# Designing an antibody against an HMA domain-containing protein

This site on an HMA domain-containing protein offers few large hydrophobic side chains to bury. An antibody Fv must instead contend with helices and loops bearing small polar residues, cysteines, a histidine and several glutamates. Every structure and binding verdict here is computed, not measured.

Target: MSVSTYTVTGMTCGHCVSSVKEEVGEVPGVTGVDVDLQSGRVDVSGDPLDDAAIRAAIAEAGYEVAG

Starting design: VH: EVQLQQSGVELVRAGSSVKMSCKASGYTSTNSFMNWVKQRPGQGLEWIGYNYVGSGSTTYNEKFKGKTTLTVDKSSNTAYMQLRSLTSEDSAVYFCARHDVGLIVGLKYYWGQGTTLTVSS VL: DIQMTQIPSSLSASLGDRVSISCRASQDIGNALNWYQQKPDGTIKLLIYFASTLDSGVPSRFSGSGSGTDYSLTISNLEQEDIATYFCQQSSTDKWTFGGGTKLEIK

The two are predicted to dock like this:
Amino acid sequence: MSVSTYTVTGMTCGHCVSSVKEEVGEVPGVTGVDVDLQSGRVDVSGDPLDDAAIRAAIAEAGYEVAG
Amino acid sequence: EVQLQQSGVELVRAGSSVKMSCKASGYTSTNSFMNWVKQRPGQGLEWIGYNYVGSGSTTYNEKFKGKTTLTVDKSSNTAYMQLRSLTSEDSAVYFCARHDVGLIVGLKYYWGQGTTLTVSS
Amino acid sequence: DIQMTQIPSSLSASLGDRVSISCRASQDIGNALNWYQQKPDGTIKLLIYFASTLDSGVPSRFSGSGSGTDYSLTISNLEQEDIATYFCQQSSTDKWTFGGGTKLEIK
Repeated sequence: MSVSTYTVTGMTCGHCVSSVKEEVGEVPGVTGVDVDLQSGRVDVSGDPLDDAAIRAAIAEAGYEVAG
Repeated sequence: EVQLQQSGVELVRAGSSVKMSCKASGYTSTNSFMNWVKQRPGQGLEWIGYNYVGSGSTTYNEKFKGKTTLTVDKSSNTAYMQLRSLTSEDSAVYFCARHDVGLIVGLKYYWGQGTTLTVSS
Repeated sequence: DIQMTQIPSSLSASLGDRVSISCRASQDIGNALNWYQQKPDGTIKLLIYFASTLDSGVPSRFSGSGSGTDYSLTISNLEQEDIATYFCQQSSTDKWTFGGGTKLEIK
């Protein structure tokens, strides 16, 4: 079980957060998604964690990963 | 441009149930939340819950759990709200409200025209 | 749940006036605050989102301001078509809550 942390830009609302949780949560291996709206921090828990798939899911939710 | 068309006026007896619809037309996104909102006569707005259109998953206002069932049919772009065990307290106008999110679409909010429900004894 | 307190509950003003409506949240909502107009026929339209951003097609006489827990809607140069009930709504969480509304009348 590992945790990967992402900084996501463009989320301005609770539904914005929920969209990210929905899309990232469907990535195989993901068991948890924690999102802080004000900082844009997204913590993804799971095993295995596929960084490319998680980044693609964030883009599918309509947002960008900083850095 | 998304337009929301709600089903027509409902007059129903207490104790029964009703299912009303909200059809979206125009461009539709899966990064969308179909919300339902209640307004009793002369009263404010009360959020009932939503479906996330992409997965169909639901979140309810705790007050409406057990009273309502929210579903979406992606093939027809239609959301449904079922209200059960109707009482006079359920008499209200019910709005659907669609919230599109994401940087590409931008934050967009669309409202249906409302469905009036009258519950008779 | 985040409680939204909206004042005044009703407001009477003249054509051409400037009016303001106040909305306070029970906790910091980070500018995730919308304003809606409900016309007398019952139709609802978004005016402002994210505290101060005008929705497309909304006249510039509408403006929103505030941050943290305190927000306001200002309508300048009131016109007859502004007769409506106005609602604030927090969108900081995925469970929406609304202010109690402000009924605006033009005398």

Numbering is sequential along each chain. Binder residues are marked VH or VL; all others are the target's. Each variant is built on, and compared with, the best design so far.

## Variant 1

VH Leu103 packs against target Gly10, Tyr63 and Glu64, its backbone hydrogen-bonded to Gly62. Would VH p.Leu103Ile strengthen binding?

Result: No, predicted binding stays about the same. Isoleucine, similarly sized and hydrophobic, keeps these contacts. Leucine stays.

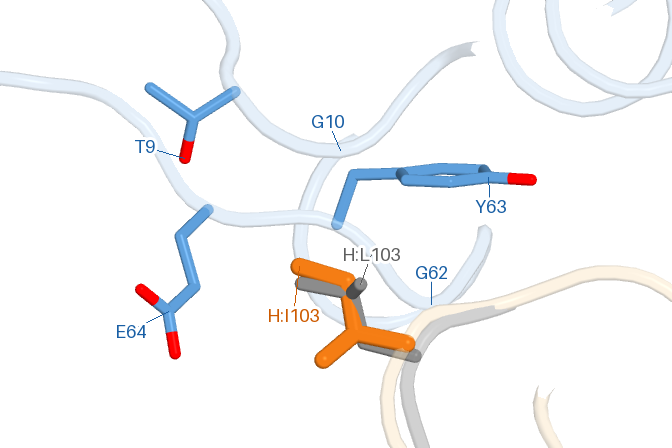
VH p.Leu103Ile near Gly10, Gly62, Tyr63 and Glu64, with the old side chain gray, the new orange and target residues blue. Dashes in these pictures mark polar contacts in a single prediction; the discussion ignores those that don't recur across predictions.

## Variant 2

VH Gly54, in CDR-H2, has no steady target contact. Does VH p.Gly54Arg hurt binding?

Result: No, it is predicted to help, and is kept. Arginine forms salt bridges with target Glu23 and Glu60. Pairing with these acids probably outweighs the contacts lost at VH Asn31 and VH Tyr52.

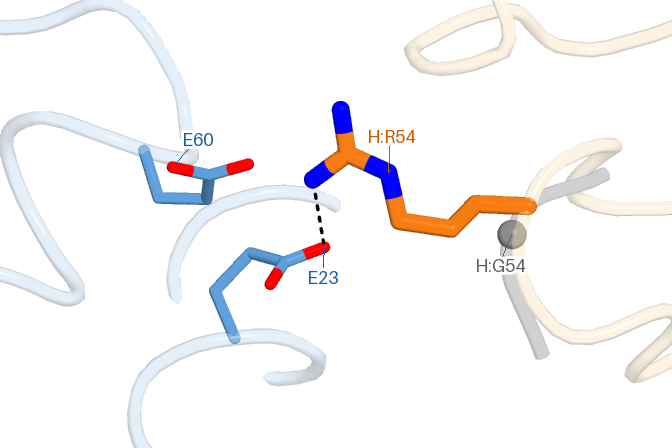
VH p.Gly54Arg with target Glu23 and Glu60.

## Variant 3

VL Trp96, in CDR-L3, packs against target His15. What does VL p.Trp96Thr do?

Result: It impairs predicted binding and is dropped. Threonine makes no steady contact, probably being too small to replace the broad ring against the histidine.

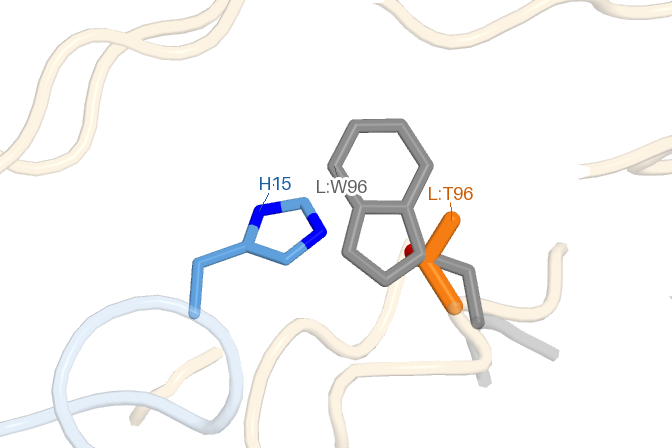
VL p.Trp96Thr with target His15.

## Variant 4

VL Asp28 grazes target Gln38, while VL Trp96 rests against His15. Would VL p.Asp28Ser/p.Trp96Gln strengthen binding?

Result: No, predicted binding weakens, and neither is kept. Serine has no steady contact; glutamine still packs on His15. Losing the aromatic ring again is a plausible cause, though neither substitution is tested alone.

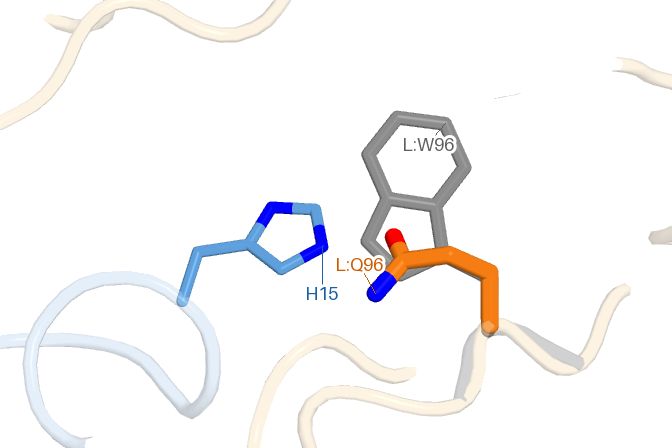
VL p.Trp96Gln with target His15.

## Variant 5

VL Phe50, in CDR-L2, packs against target Thr12. Does VL p.Phe50His hurt binding?

Result: No, the prediction improves, and histidine is kept. It only brushes Thr12, and VH His99 loses its packing on target Cys13, so the contacts do not explain the gain.

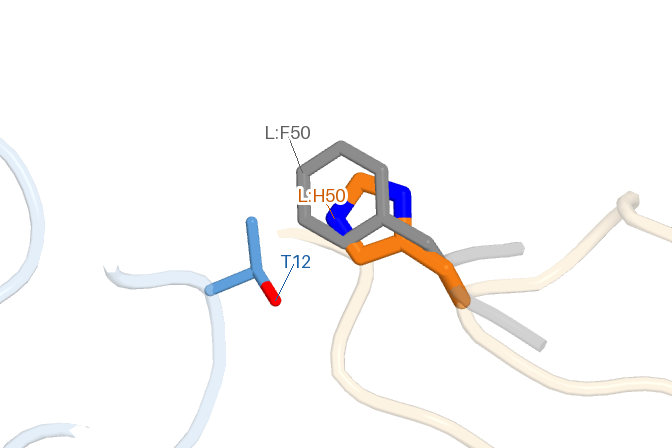
VL p.Phe50His with target Thr12.

## Variant 6

VH Tyr50 packs against target His15. What does VH p.Tyr50Arg do?

Result: It leaves predicted binding essentially unchanged, so tyrosine stays. Arginine merely skims His15, Ser18 and Glu22. Gains elsewhere, including a hydrogen bond from VL Asp94 to His15, may compensate.

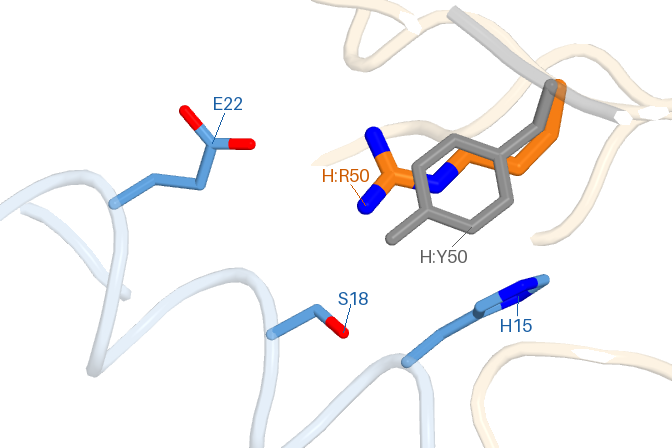
VH p.Tyr50Arg with target His15, Ser18 and Glu22.

## Variant 7

VH Thr30 has no steady contact, and VH Leu107 lightly touches target Thr12, Cys13 and Cys16. Would VH p.Thr30Lys/p.Leu107Asp strengthen binding?

Result: Yes, predicted binding strengthens, and both are kept. Lysine forms a salt bridge with target Glu60, and aspartate hydrogen-bonds to Thr12. Each finds a complementary partner, but their contributions cannot be separated.

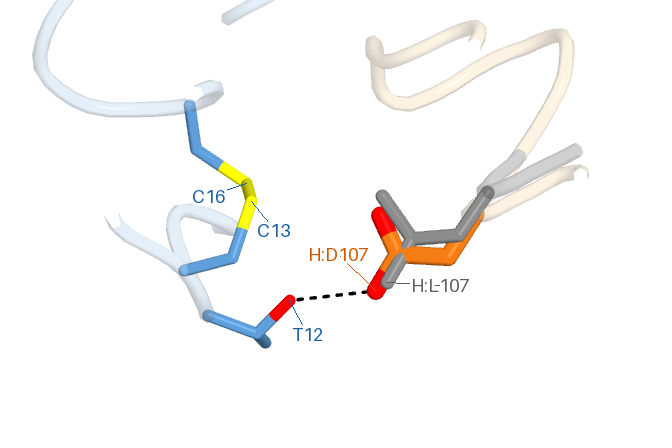
VH p.Leu107Asp with target Thr12, Cys13 and Cys16.

## Variant 8

VH Arg54 packs against and forms salt bridges with target Glu23 and Glu60. Does VH p.Arg54Lys hurt binding?

Result: No, it is essentially neutral in the prediction, so arginine stays. Lysine loses the packing on Glu60 but retains both salt bridges, suggesting that charge matters more than shape.

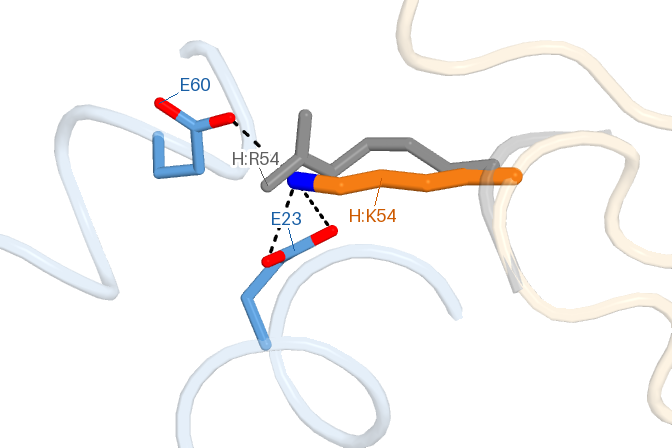
VH p.Arg54Lys with target Glu23 and Glu60.

## Variant 9

The backbone of VH Gly102, in CDR-H3, hydrogen-bonds to target Tyr63. What does VH p.Gly102Val do?

Result: It severely impairs predicted binding and is dropped. That bond disappears, VH Val101 loses its packing on His15, and VH Leu103 loses hold of Gly62 and Tyr63. The loop probably needs glycine's small size or backbone freedom.

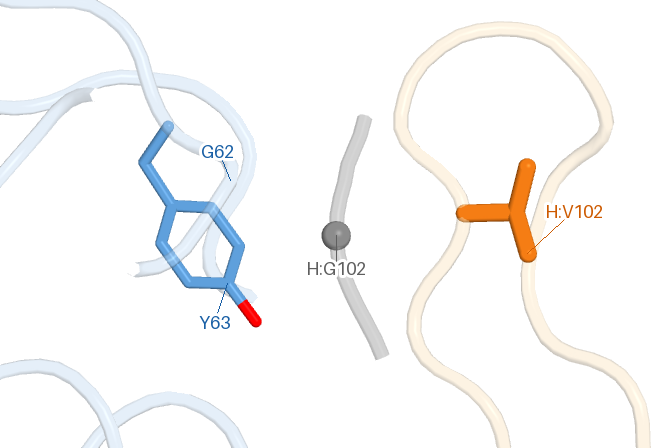
VH p.Gly102Val with target Gly62 and Tyr63.

## Variant 10

VH Phe33, in CDR-H1, packs against target His15, Ser18 and Ser19. Would VH p.Phe33Ile strengthen binding?

Result: No, predicted binding holds about level, and phenylalanine stays. Isoleucine packs only on His15, but VH Tyr50 and VH Tyr52 gain hydrogen bonds to the serines, perhaps compensating.

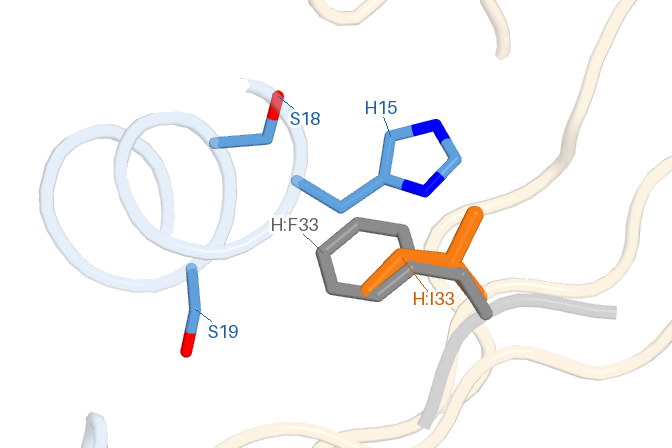
VH p.Phe33Ile with target His15, Ser18 and Ser19.

## Variant 11

VH Phe33 covers target His15 and both serines, while VL Thr93 grazes Gly14. Does VH p.Phe33Gln/VL p.Thr93Asn hurt binding?

Result: Yes, predicted binding suffers badly, and both are dropped. Glutamine packs on His15 and hydrogen-bonds to its backbone; asparagine brushes Gly14 and His15. Since isoleucine is tolerated, VH position 33 may need hydrophobicity, although the VL substitution could also be responsible.

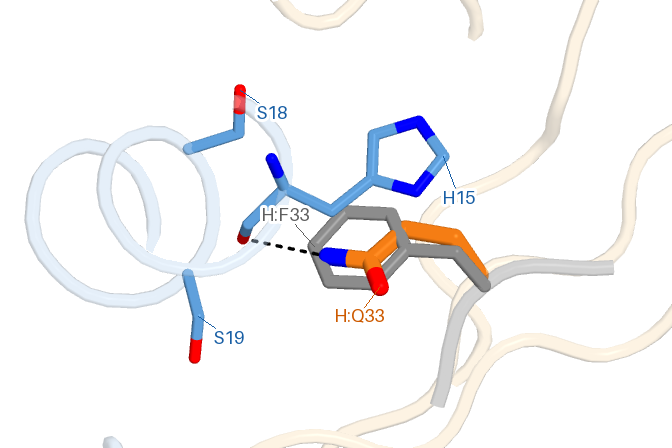
VH p.Phe33Gln with target His15, Ser18 and Ser19.

## Variant 12

VL Asp28 makes glancing contact with target Gln38. What does VL p.Asp28Glu do?

Result: It leaves predicted binding much the same, so aspartate stays. Glutamate finds no steady partner, suggesting this peripheral contact matters little.

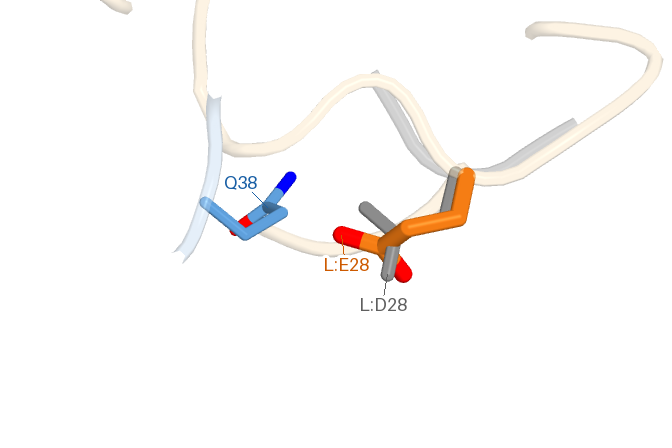
VL p.Asp28Glu with target Gln38.

## Variant 13

VH Asn31 hydrogen-bonds to target Ser19 and the Glu60 backbone, and packs against Ala61. Would VH p.Asn31His strengthen binding?

Result: No, predicted binding weakens, so asparagine stays. Histidine retains the Glu60 and Ala61 contacts but loses Ser19. The compact amide probably fits this hydrogen-bonding arrangement better than a ring.

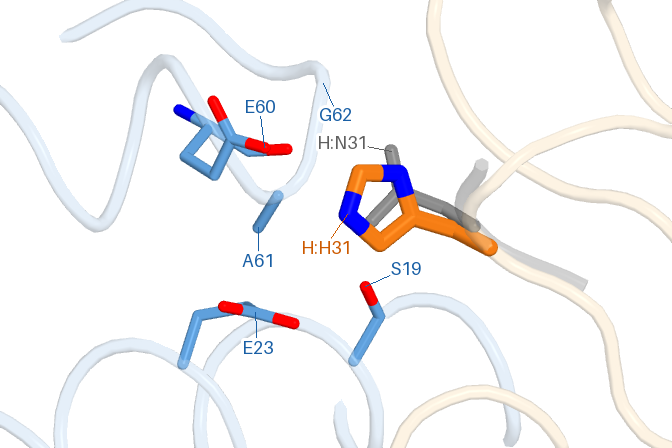
VH p.Asn31His with target Ser19, Glu23, Glu60, Ala61 and Gly62.

## Variant 14

VH Arg54 bridges target Glu23 and Glu60, while VL Ser91 shares a backbone hydrogen bond with Gly14. Does VH p.Arg54Gly/VL p.Ser91Asn hurt binding?

Result: Yes, predicted binding suffers, and neither is kept. Asparagine preserves the backbone bond, but glycine loses both salt bridges, even as VH Lys30 gains one to Glu23. Given variant 2, the missing charge is the likelier cause.

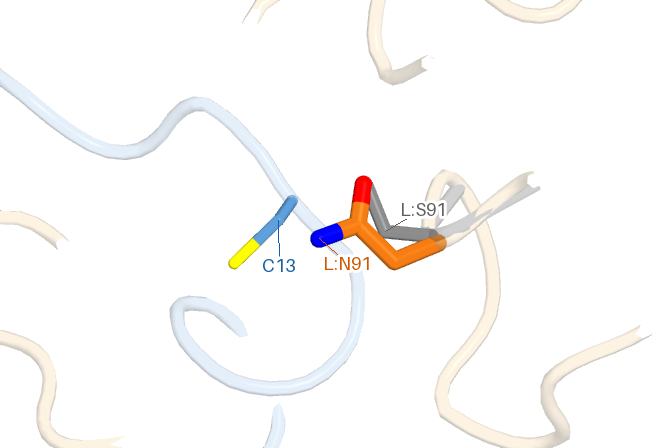
VL p.Ser91Asn with target Cys13.

## Variant 15

VH Phe33 packs on target His15, Ser18 and Ser19; VH His99 packs on and hydrogen-bonds to His15. What does VH p.Phe33Asn/p.His99Val do?

Result: It sharply impairs predicted binding and is dropped. Both replacements pack on His15, but their predecessors' other contacts vanish, as does the bond from VH Leu103 to Gly62. Shrinking two neighbors of His15 may loosen the fit; neither can be blamed alone.

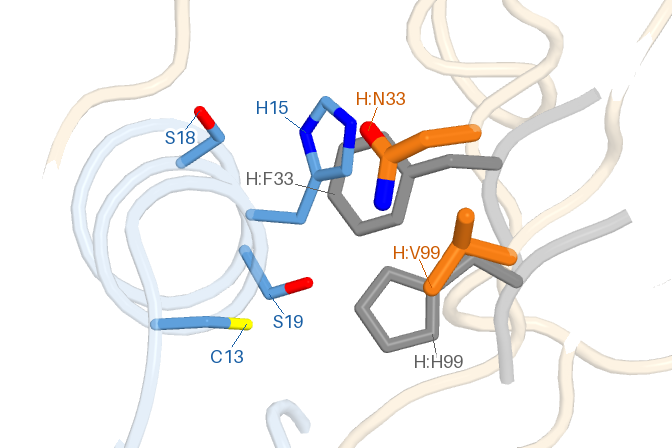
VH p.Phe33Asn/p.His99Val with target Cys13, His15, Ser18 and Ser19.

## Variant 16

VL His50 brushes target Thr12, and the VL Ser91 backbone bonds to Gly14. Would VL p.His50Tyr/p.Ser91Thr strengthen binding?

Result: No, predicted binding is about the same, and neither is kept. Tyrosine packs on Thr12, and threonine preserves the backbone bond. As in variant 5, closer packing on Thr12 brings no evident advantage.

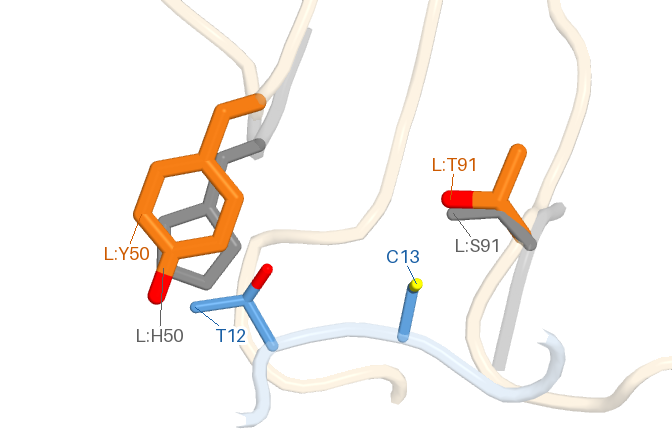
VL p.His50Tyr/p.Ser91Thr with target Thr12 and Cys13.

## Variant 17

VH Arg54 pairs with target Glu23 and Glu60, and VH Asp107 hydrogen-bonds to Thr12. Does VH p.Arg54Lys/p.Asp107Glu hurt binding?

Result: No, it is predicted to help, and both are kept. Lysine maintains the salt bridges; glutamate holds Thr12 and adds packing on Cys13 and Cys16. Because lysine alone is neutral in variant 8, glutamate's extra reach probably supplies the gain.

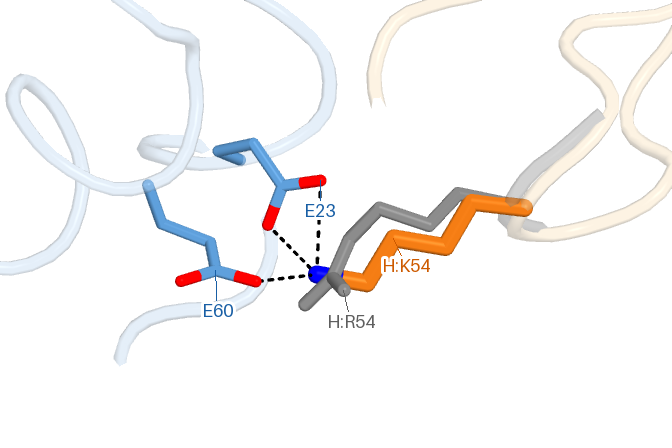
VH p.Arg54Lys with target Glu23 and Glu60.

## Variant 18

VH Asn35 grazes target His15; VH Leu103 packs on Tyr63 and Glu64 and bonds to the Gly62 backbone. What does VH p.Asn35Ser/p.Leu103Ile do?

Result: It leaves predicted binding essentially unchanged, and neither is kept. Serine still grazes His15, while isoleucine trades Tyr63 packing for Gly10 and retains the rest, apparently an even exchange.

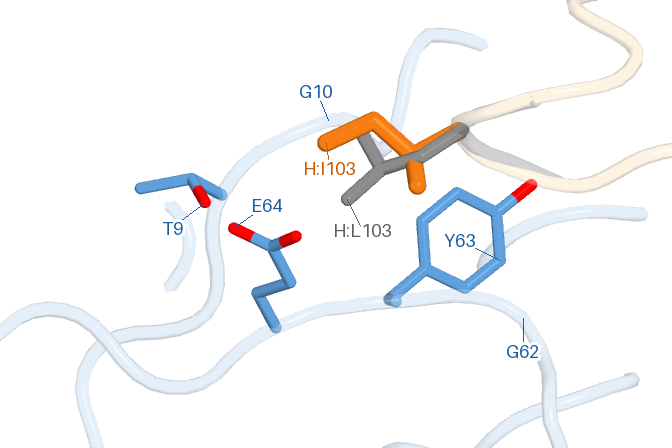
VH p.Leu103Ile with target Gly10, Gly62, Tyr63 and Glu64.

## The best design

Variant 17 is the best overall, carrying VH p.Thr30Lys/p.Gly54Lys/p.Leu107Glu and VL p.Phe50His. It is predicted to bind far better than the start, with a confidently modelled interface.

Final design: VH: EVQLQQSGVELVRAGSSVKMSCKASGYTSKNSFMNWVKQRPGQGLEWIGYNYVKSGSTTYNEKFKGKTTLTVDKSSNTAYMQLRSLTSEDSAVYFCARHDVGLIVGEKYYWGQGTTLTVSS VL: DIQMTQIPSSLSASLGDRVSISCRASQDIGNALNWYQQKPDGTIKLLIYHASTLDSGVPSRFSGSGSGTDYSLTISNLEQEDIATYFCQQSSTDKWTFGGGTKLEIK

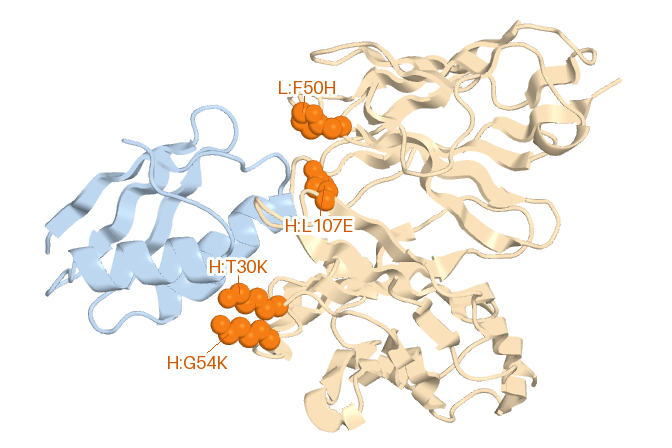
The final complex, with the target pale blue, the binder pale orange and side chains differing from the start as orange spheres.

## What this target wants

The predictions favor enclosing target His15 with VL Trp96, VH His99 and a hydrophobic VH position 33, either phenylalanine or isoleucine. They also favor positive charge facing target Glu23 and Glu60: arginine or lysine at VH position 54, with VH Lys30 alongside.

Around target Thr12 and the cysteines, they favor glutamate at VH position 107 and, for unclear reasons, histidine over phenylalanine at VL position 50. VH Asn31 suits target Ser19 and the Glu60 backbone. VH Gly102 and a leucine or isoleucine after it hold the target's Gly62–Glu64 loop. VH Tyr52, Ser55 and Ser57 bond to target Glu22 or Glu23, and the VL Ser91 and Ser92 backbones to Gly14, though most of these positions go untested.

The predictions argue against bulk at VH position 102, histidine at VH position 31, losing the charge at VH position 54 and shrinking VL Trp96. Polar amides at VH position 33 also look risky, though they appear only alongside other substitutions.